# Designing an antibody Fv against ribosomal protein bL9

The target is large ribosomal subunit protein bL9 from the Parcubacteria group.

Target sequence: MKVILLKDIKGVGKRFEEKEISDGYANNFLIPKKLVMSLSDASIASVKNLKEQEKRVQEKRGEMMSQSISKLKDVKLTTFMKANENGSLFSSLNKKKISELLKKEGIEIDPEHIKLEEPIKETGSFKIPVSIGEEKETYFTLEINPLLD

Starting heavy and light chains, each numbered sequentially: VH: EVQLQESGPSLVKPSQTLSLTCSVTGDSNKSLLWSWIRKFPGNKLEYMGYIDAGDETYYHPSLKSRISITRDTSKNQHYLQLSSVTTEDTATYYCANTNGDYWGEGTLVTVSA VL: DIVLTQSPATLSVTPGDSVSLSCRASQSDLIFAHWYQQKSHESPRLLIKYLLILTSGIPSRFSGSGSGTDFTLSINSVETEDFGMYFCQQDSDDGETFGGGTKLEIK

This is the structural model for those sequences.
């Protein structure tokens, strides 16, 4: 019988694939365990609905991130970090930490969209490139001032 | 048509083991996966577990230490045992198939001193 | 464990009204919602499985929908036989759970 997989099943296939399975295996094991549904117009529609909802969640996340990136144009953020007398940071600033700094300012940008080749190791003013995939790139200015204590 | 019927005691004392039987009749369906579900006072449902054709079981984690589901295919029966019961185990107990298409009538079990 | 929160707890309506019953999951991953009806002195009856699939014999006035963690059972033009309890259920790798139920009653 034809089925649609609800999960990845070793030796059978991947989630949402359509497969031909023996009637006994499907009816006595896979369907009762809710690992597959029998293939029908209704089960195809249910899977299509779930795929579209998952796609909308990913698109909404992408739209929010694209809006956050457009808000960065000509933005200057200032932060304070411990540094020595020569301006060397005691702890380098990587894209994960930059993402956290942006989040504190209400700007949601995932680290993977911050195109920083090397962690920042010194105080100063830095132009930080940000982009989503191959779409429009932008920059923001990050000023890292020495923390006085 | 497939029919399921629960049977067993309606009153059990605290600390005892609750034992119920599900009898399956009229079976033209060869589904071998049967579940136990209970409904508490206040209309809350709890999925307790199931047993498959190979006698492998799934138990809800909150019940794992107290529950046993077994079957006897020669009698077309499935069994629930719940040990160390308290008054919080007072509920209507149902057997059903895992897909939820067939349900027994339910049996009320009261746990009281 | 995944917690399903149903709202409202009670919904009072007149026959002919259209209603929506809400079920919210505590986690979003890999969940299909199923819906059951239980009338007084009866066993639960499966209405909708895998979000959208109407069980055989269930009237087409019942429908399911969902987005992420939010699932909805809709009844288009409630009939007198529809009054009773409604439960959502999920099945995931972590097990199966039921919502707390919504009582649909006559106003």
């Amino acid at each position: 019988m034809k089925v649609i997989l609800l999960k990845d099943i070793k030796g059978v296939g991947k989630r949402f694939e359509e497969k031909e399975i023996s009637d006994g295996y499907a009816n006595n094991f896979l369907i009762p365990k809710k690992l597959v549904m029998s293939l029908s117009d209704a089960s195809i529609a249910s899977v299509k609905n779930l795929k579209e909802q998952e796609k909308r969640v990913q698109e909404k996340r992408g739209e929010m991130m694209s809006q956050s990136i457009s808000k960065l144009k000509d933005v200057k953020l200032t932060t304070f970090m411990k540094a020595n007398e020569n301006g060397s940071l005691f702890s380098s600033l990587n894209k994960k930490k930059i993402s956290e700094l942006l989040k504190k300012e209400g700007i949601e940008i995932d680290p993977e969209h911050i195109k920083l080749e090397e962690p920042i190791k010194e105080t100063g003013s830095f132009k930080i490139p940000v982009s989503i995939g191959e779409e429009k790139e932008t920059y923001f200015t990050l000023e890292i001032n020495p923390l006085l204590d | 048509e497939v029919q399921l019927q629960e049977s067993g005691p309606s009153l059990v004392k605290p600390s005892q083991t609750l034992s119920l039987t599900c009898s399956v009749t009229g079976d033209s369906n060869k589904s071998l996966l049967w579940s136990w579900i209970r409904k508490f006072p206040g209309n809350k449902l709890e999925y307790m577990g199931y047993i498959d054709a190979g006698d492998e079981t799934y138990y809800h984690p909150s019940l794992k230490s107290r529950i046993s589901i077994t079957r006897d295919t020669s009698k077309n029966q499935h069994y629930l045992q719940l040990s160390s019961v308290t008054t919080e185990d007072t509920a209507t107990y149902y057997c059903a198939n895992t897909n939820g298409d067939y349900w027994g009538e339910g049996t009320l079990v009261t746990v009281s001193a | 464990d995944i917690v399903l929160t149903q709202s409202p707890a009670t919904l009072s309506v007149t026959p002919g009204d259209s209603v929506s019953l809400s079920c919210r999951a505590s986690q979003s991953d890999l969940i299909f919602a199923h819906w059951y009806q239980q009338k007084s002195h009866e066993s639960p009856r499966l209405l909708i499985k895998y979000l959208l699939i109407l069980t055989s014999g269930i009237p087409s006035r019942f429908s399911g929908s969902g987005s992420g963690t939010d699932f909805t059972l809709s009844i288009n033009s409630v009939e007198t036989e529809d009054f009773g309890m409604y439960f959502c259920q999920q099945d995931s790798d972590d097990g199966e759970t039921f919502g707390g139920g919504t009582k649909l009653e006559i106003k």

All structures and binding outcomes here are computed predictions, unconfirmed by measurement.

## Variant 1

What is heavy Leu33Tyr + light Tyr50Phe + light Leu51Phe likely to do to binding?

Prediction: Likely diminish it. Originally, heavy Leu33 touches target Pro32 and Lys33, light Tyr50 meets target Leu6, Met37 and Ser46, and light Leu51 touches target Asn49. The variant cannot be placed reliably, so the cause is unclear. The starting design remains the parent, the best so far.

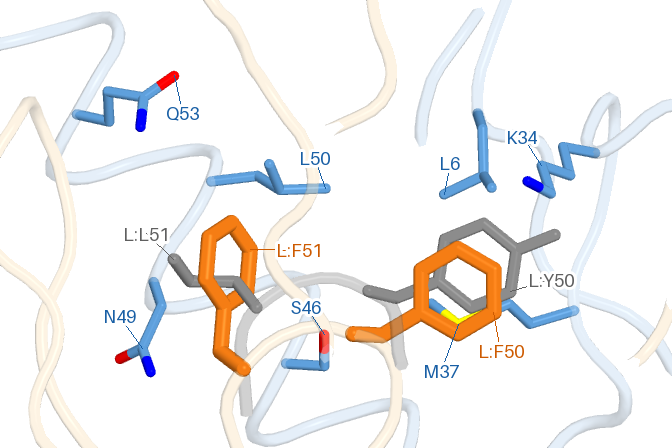
Light Tyr50Phe + Leu51Phe near target Leu6, Met37 and Asn49, with old side chains gray, new ones orange and target residues blue. Throughout, dashed lines are the polar contacts of just the one model drawn; the description keeps to bonds found in a majority of the models.

## Variant 2

Does heavy Leu33Gly strengthen binding?

Prediction: No, modelled binding weakens. Glycine removes the side chain resting on target Pro32 and Lys33. That packing probably matters, though no dependable pose emerges.

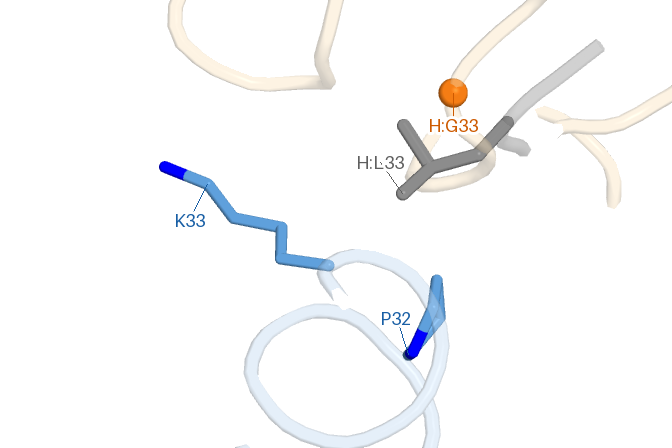
Heavy Leu33Gly beside target Pro32 and Lys33.

## Variant 3

Could you say whether light Ser92Pro improves affinity?

Prediction: Yes, predicted affinity improves. Neither residue contacts the target steadily, but light Phe32 gains packing against target Met37. Proline may help indirectly by stiffening CDR-L3. This becomes the parent.

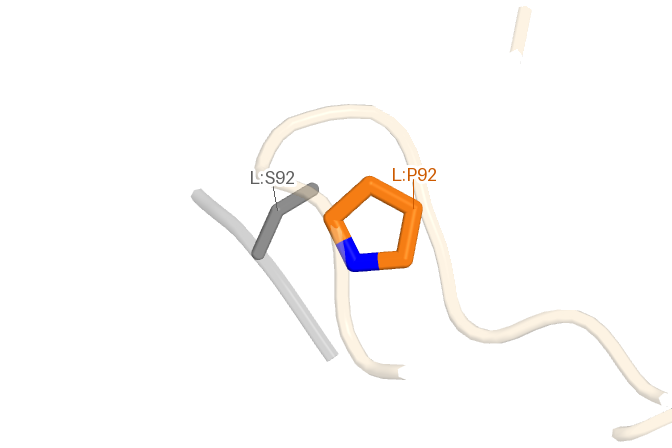
Light Ser92Pro, with no target residue close enough to draw.

## Variant 4

True or false: heavy Ala53Pro binds less tightly than the parent?

Prediction: False; computed binding is roughly equal. This CDR-H2 position has no lasting target contact with either side chain. The parent stays.

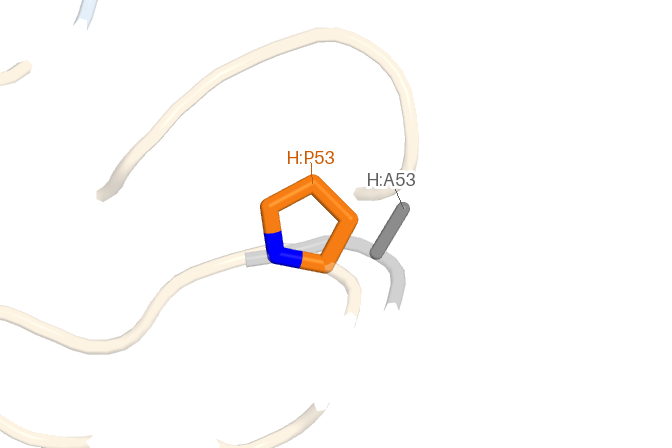
Heavy Ala53Pro, with no target residue nearby.

## Variant 5

Is light Leu52His predicted to strengthen or weaken binding?

Prediction: Weaken it. In CDR-L2, leucine lies against target Ala45 and Ser46. Histidine hydrogen-bonds to Ser46 but leaves Ala45, while light Phe32 loses target Met37 and light Ile53 loses target Ser43. The polar bonds apparently fail to repay the lost packing.

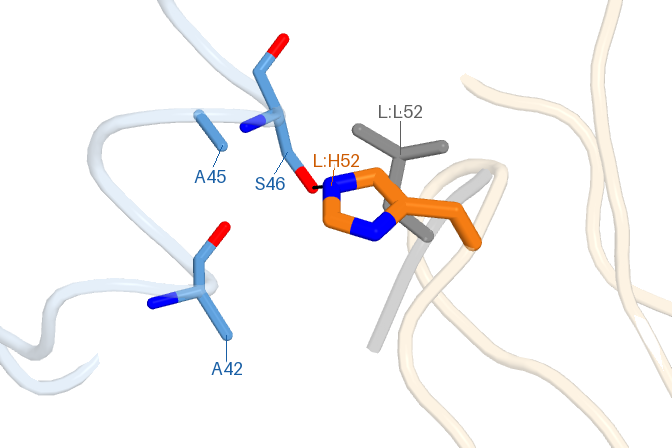
Light Leu52His beside target Ala42, Ala45 and Ser46.

## Variant 6

What is heavy Asn99Met + light Tyr50Phe + light Leu52His likely to do to binding?

Prediction: Likely diminish it. Methionine packs against target Ile31, Pro32 and Lys34, where asparagine only grazes the first two. Phenylalanine keeps tyrosine's contacts, and histidine hydrogen-bonds to target Ser46. Light Ile53 again loses target Ser43, and variant 5 makes histidine a plausible culprit.

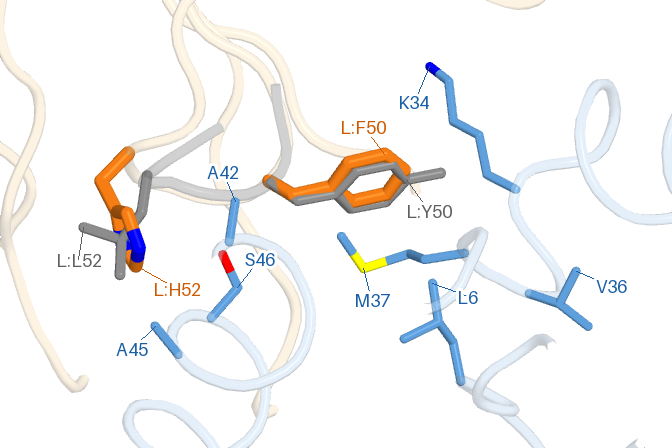
Light Tyr50Phe + Leu52His near target Leu6, Met37 and Ser46.

## Variant 7

Does heavy Asn99Leu + light Phe32Tyr strengthen binding?

Prediction: No, modelled binding stays about the same. Leucine in CDR-H3 adds packing against target Ile31, Pro32 and Lys34. In CDR-L1, tyrosine keeps target Leu50 but gives up Leu6, Met37, Ser46 and Val47, a mostly nonpolar patch. Gains and losses may cancel, and neither change is kept.

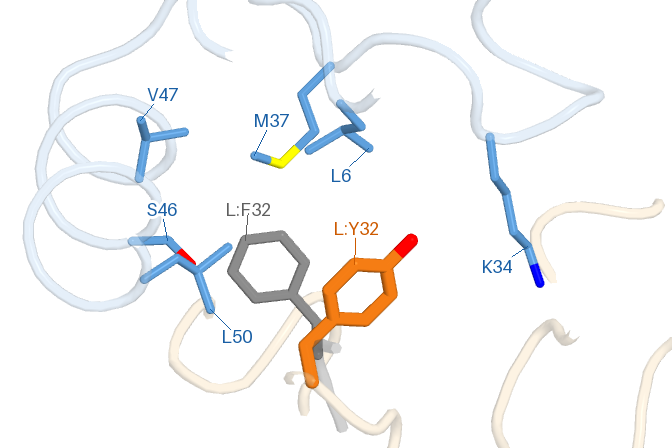
Light Phe32Tyr near target Leu6, Met37 and Leu50.

## Variant 8

Would light Leu30Gly improve affinity?

Prediction: No, predicted affinity drops sharply. This CDR-L1 leucine leans on target Gln53 and Glu54. Glycine removes that surface and may loosen the loop, although the resulting pose is uncertain.

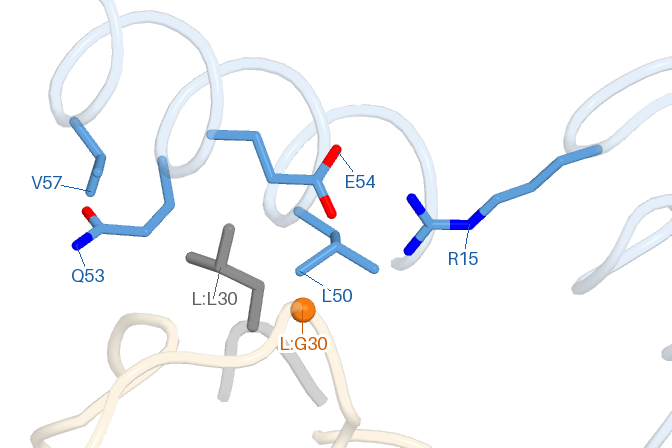
Light Leu30Gly near target Arg15, Gln53 and Glu54.

## Variant 9

True or false: heavy Ser31Gln + Ala53Pro + Thr98Asn binds less tightly than the parent?

Prediction: False; it is expected to bind more tightly. Glutamine newly brushes target Asn28, proline makes no steady contact, and asparagine grazes target Lys34 as well as the Pro32 that threonine reaches. Such faint contacts hardly explain the gain. Proline alone is neutral in variant 4, and the other changes are not tested separately. All three enter the parent.

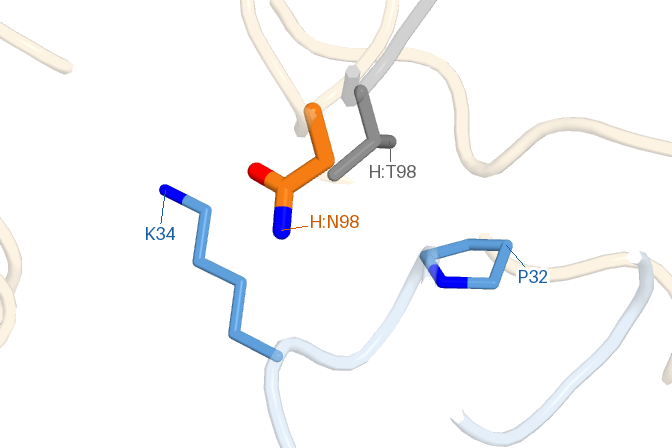
Heavy Thr98Asn beside target Pro32 and Lys34.

## Variant 10

On this parent, is heavy Asn99Met + light Tyr50Phe + light Leu52His predicted to strengthen or weaken binding?

Prediction: Weaken it greatly. In the parent, heavy Asn99 skims target Ile31, Pro32 and Lys34, while the two light residues cover target Leu6, Met37, Ala45 and Ser46. No trustworthy pose is available to explain why the loss exceeds variant 6's.

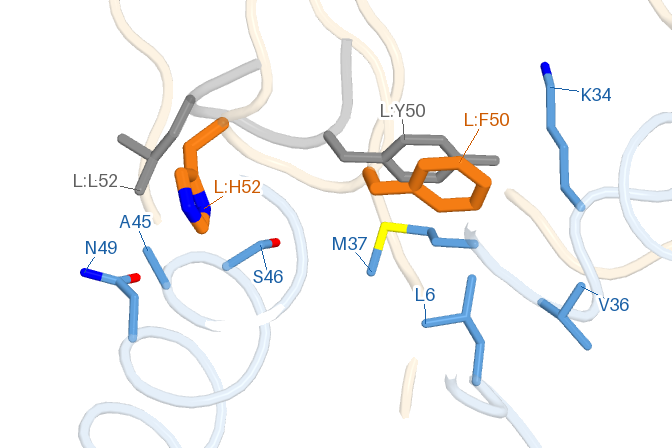
Light Tyr50Phe + Leu52His near target Met37, Ala45 and Ser46.

## Variant 11

What is light Leu30Glu + Leu52Phe likely to do to binding?

Prediction: Likely diminish it severely. Glutamate rests against target Arg15 without a salt bridge, losing leucine's backbone hydrogen bond to it and the packing on target Gln53 and Glu54. Phenylalanine retains target Ala45 and Ser46. The lost contacts are at light position 30, but either change could contribute.

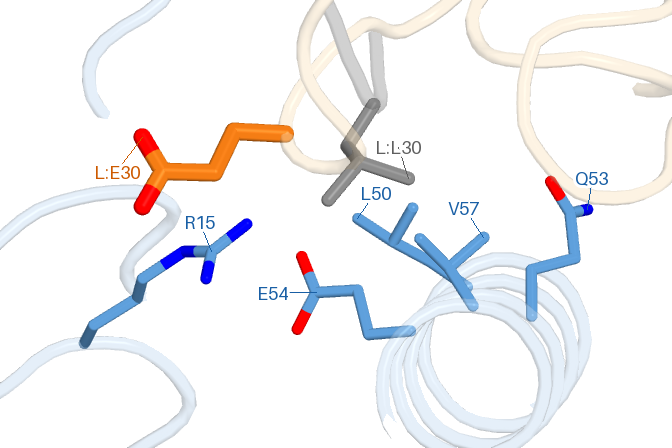
Light Leu30Glu near target Arg15, Gln53 and Glu54.

## Variant 12

Does light Tyr50Phe + Leu52His strengthen binding?

Prediction: No, computed binding gets weaker. Phenylalanine preserves tyrosine's contacts, while histidine trades packing on target Ala45 for hydrogen bonds to Ser46. As in variant 5, a polar ring seems less suited to this helix surface than leucine.

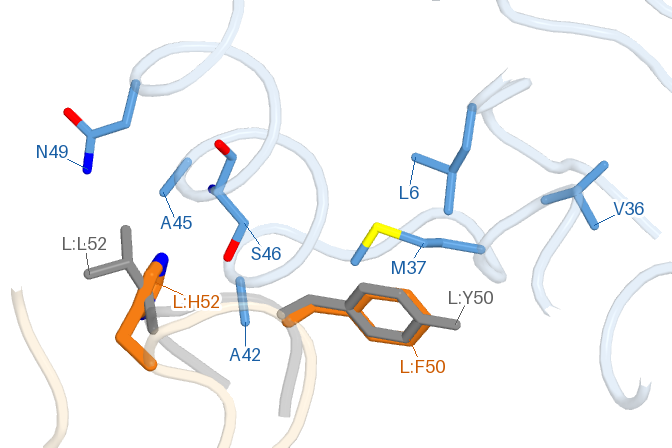
Light Tyr50Phe + Leu52His near target Leu6, Ala45 and Ser46.

## Variant 13

Can you tell whether light Ala33Ser + Tyr50Phe improves affinity?

Prediction: Yes, expected affinity improves. Light position 33 has no steady target contact before or after. Phenylalanine keeps the packing on target Leu6 and Met37 and the backbone hydrogen bond to Ser46, none of which needs tyrosine's hydroxyl.

CDR-L1 contacts shift: light Leu30 releases target Arg15, Gln53 and Glu54, light Asp29 forms a salt bridge with target Arg15, and light Ile31 reaches target Leu6. Heavy Asn99 also hydrogen-bonds to the backbone of target Ile31. This rearrangement may explain the gain, though neither change earns sole credit. Both enter the parent.

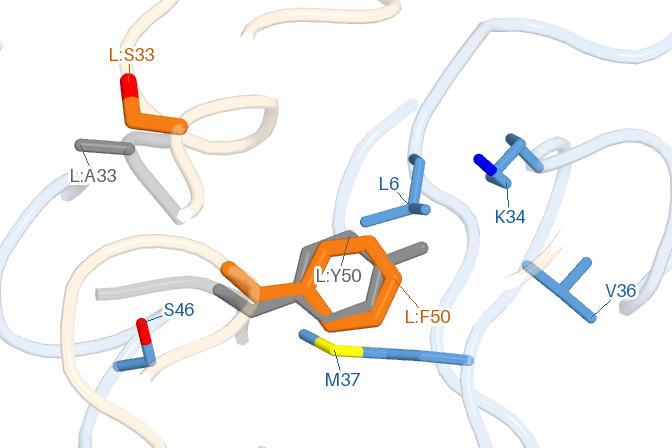
Light Ala33Ser + Tyr50Phe with target Leu6, Met37 and Ser46.

## Variant 14

True or false: light Ile53Arg binds less tightly than the parent?

Prediction: True, far less tightly in the model. This CDR-L2 isoleucine sits against target Ala42 and Ser43. Long, charged arginine probably fits these small helix residues poorly, though its placement is unresolved.

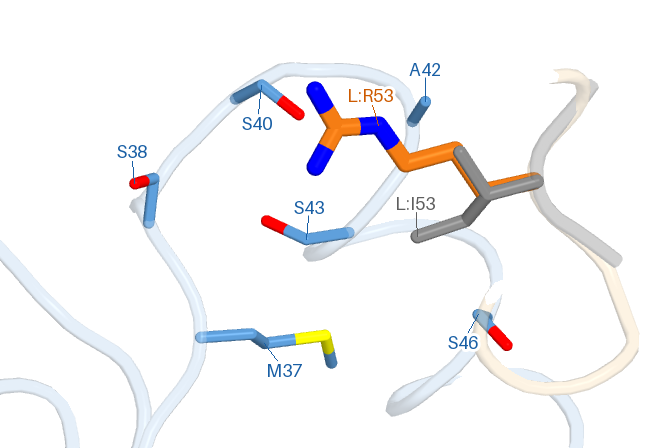
Light Ile53Arg laid onto the parent's pose, near target Ala42 and Ser43.

## Variant 15

Is light Ile53Gly predicted to strengthen or weaken binding?

Prediction: Weaken it greatly. Glycine has no side chain to cover target Ala42 and Ser43, and again no reliable pose emerges. Together with arginine, this suggests a need for compact hydrophobic bulk.

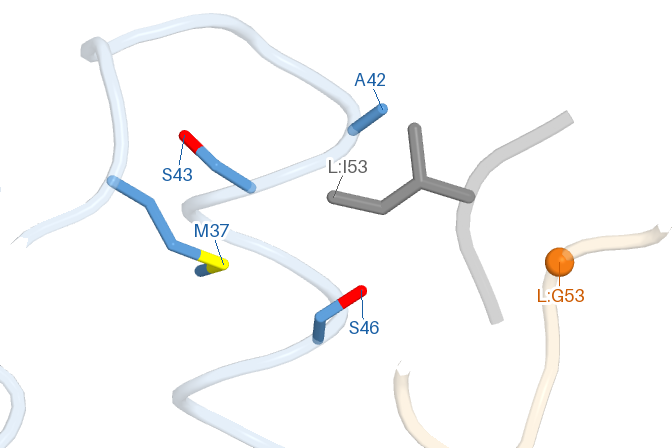
Light Ile53Gly near target Ala42 and Ser43.

## Variant 16

What is heavy Lys30Arg + light Leu52Pro likely to do to binding?

Prediction: Likely diminish it sharply. Arginine loses lysine's faint touch on target Asn27. Proline keeps target Ser46 but loses Asn49, and may distort CDR-L2. Despite some new contacts elsewhere, hydrogen bonds to target Ile31 and Lys33 disappear, as does the Arg15 salt bridge. The two changes' effects cannot be separated, and the parent stays.

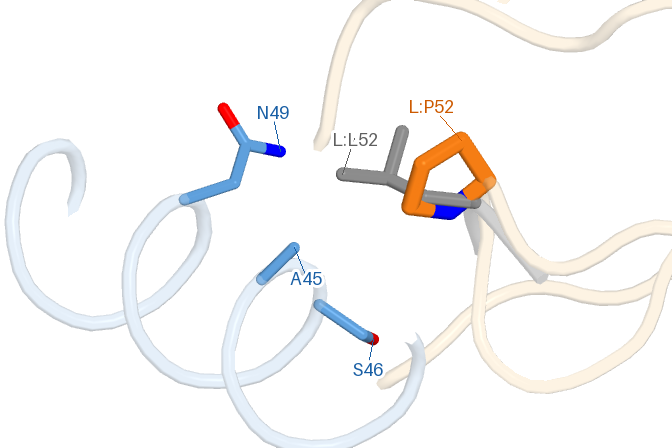
Light Leu52Pro beside target Ala45, Ser46 and Asn49.

## The final design

Variant 13 is the overall best: VH: EVQLQESGPSLVKPSQTLSLTCSVTGDSNKQLLWSWIRKFPGNKLEYMGYIDPGDETYYHPSLKSRISITRDTSKNQHYLQLSSVTTEDTATYYCANNNGDYWGEGTLVTVSA VL: DIVLTQSPATLSVTPGDSVSLSCRASQSDLIFSHWYQQKSHESPRLLIKFLLILTSGIPSRFSGSGSGTDFTLSINSVETEDFGMYFCQQDPDDGETFGGGTKLEIK

It carries heavy Ser31Gln + Ala53Pro + Thr98Asn and light Ala33Ser + Tyr50Phe + Ser92Pro. Its predicted binding is far better than the starting design's, with moderate confidence in the modelled interface.

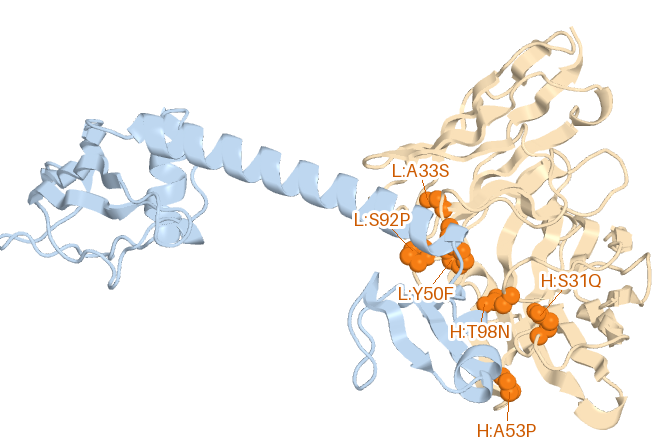
The final complex, with the target pale blue, the binder pale orange and side chains that differ from the start as orange spheres.

## What this target wants

The predictions favor hydrophobic light-chain side chains on the target's nonpolar patch and neighboring helix. Light Ile31, Phe32 and Phe50 gather around target Leu6, with Ile31 and Phe50 also covering target Met37. Light Leu51, Leu52 and Ile53 follow the helix from target Ala42 to Leu50.

Around this core, they favor acidic partners for basic residues: heavy Asp52 for target Lys33, light Asp91 and Glu96 for target Lys34, and light Asp29 for target Arg15. Heavy Leu33 supplies aliphatic packing on target Pro32 and Lys33, while heavy Asn98 and Asn99 hydrogen-bond to the adjacent target backbone. Proline is favored at light position 92, perhaps for loop shape.

They disfavor glycine at heavy position 33 and light positions 30 and 53, arginine at light 53, and histidine at light 52, where added hydrogen bonds accompany weaker predicted binding.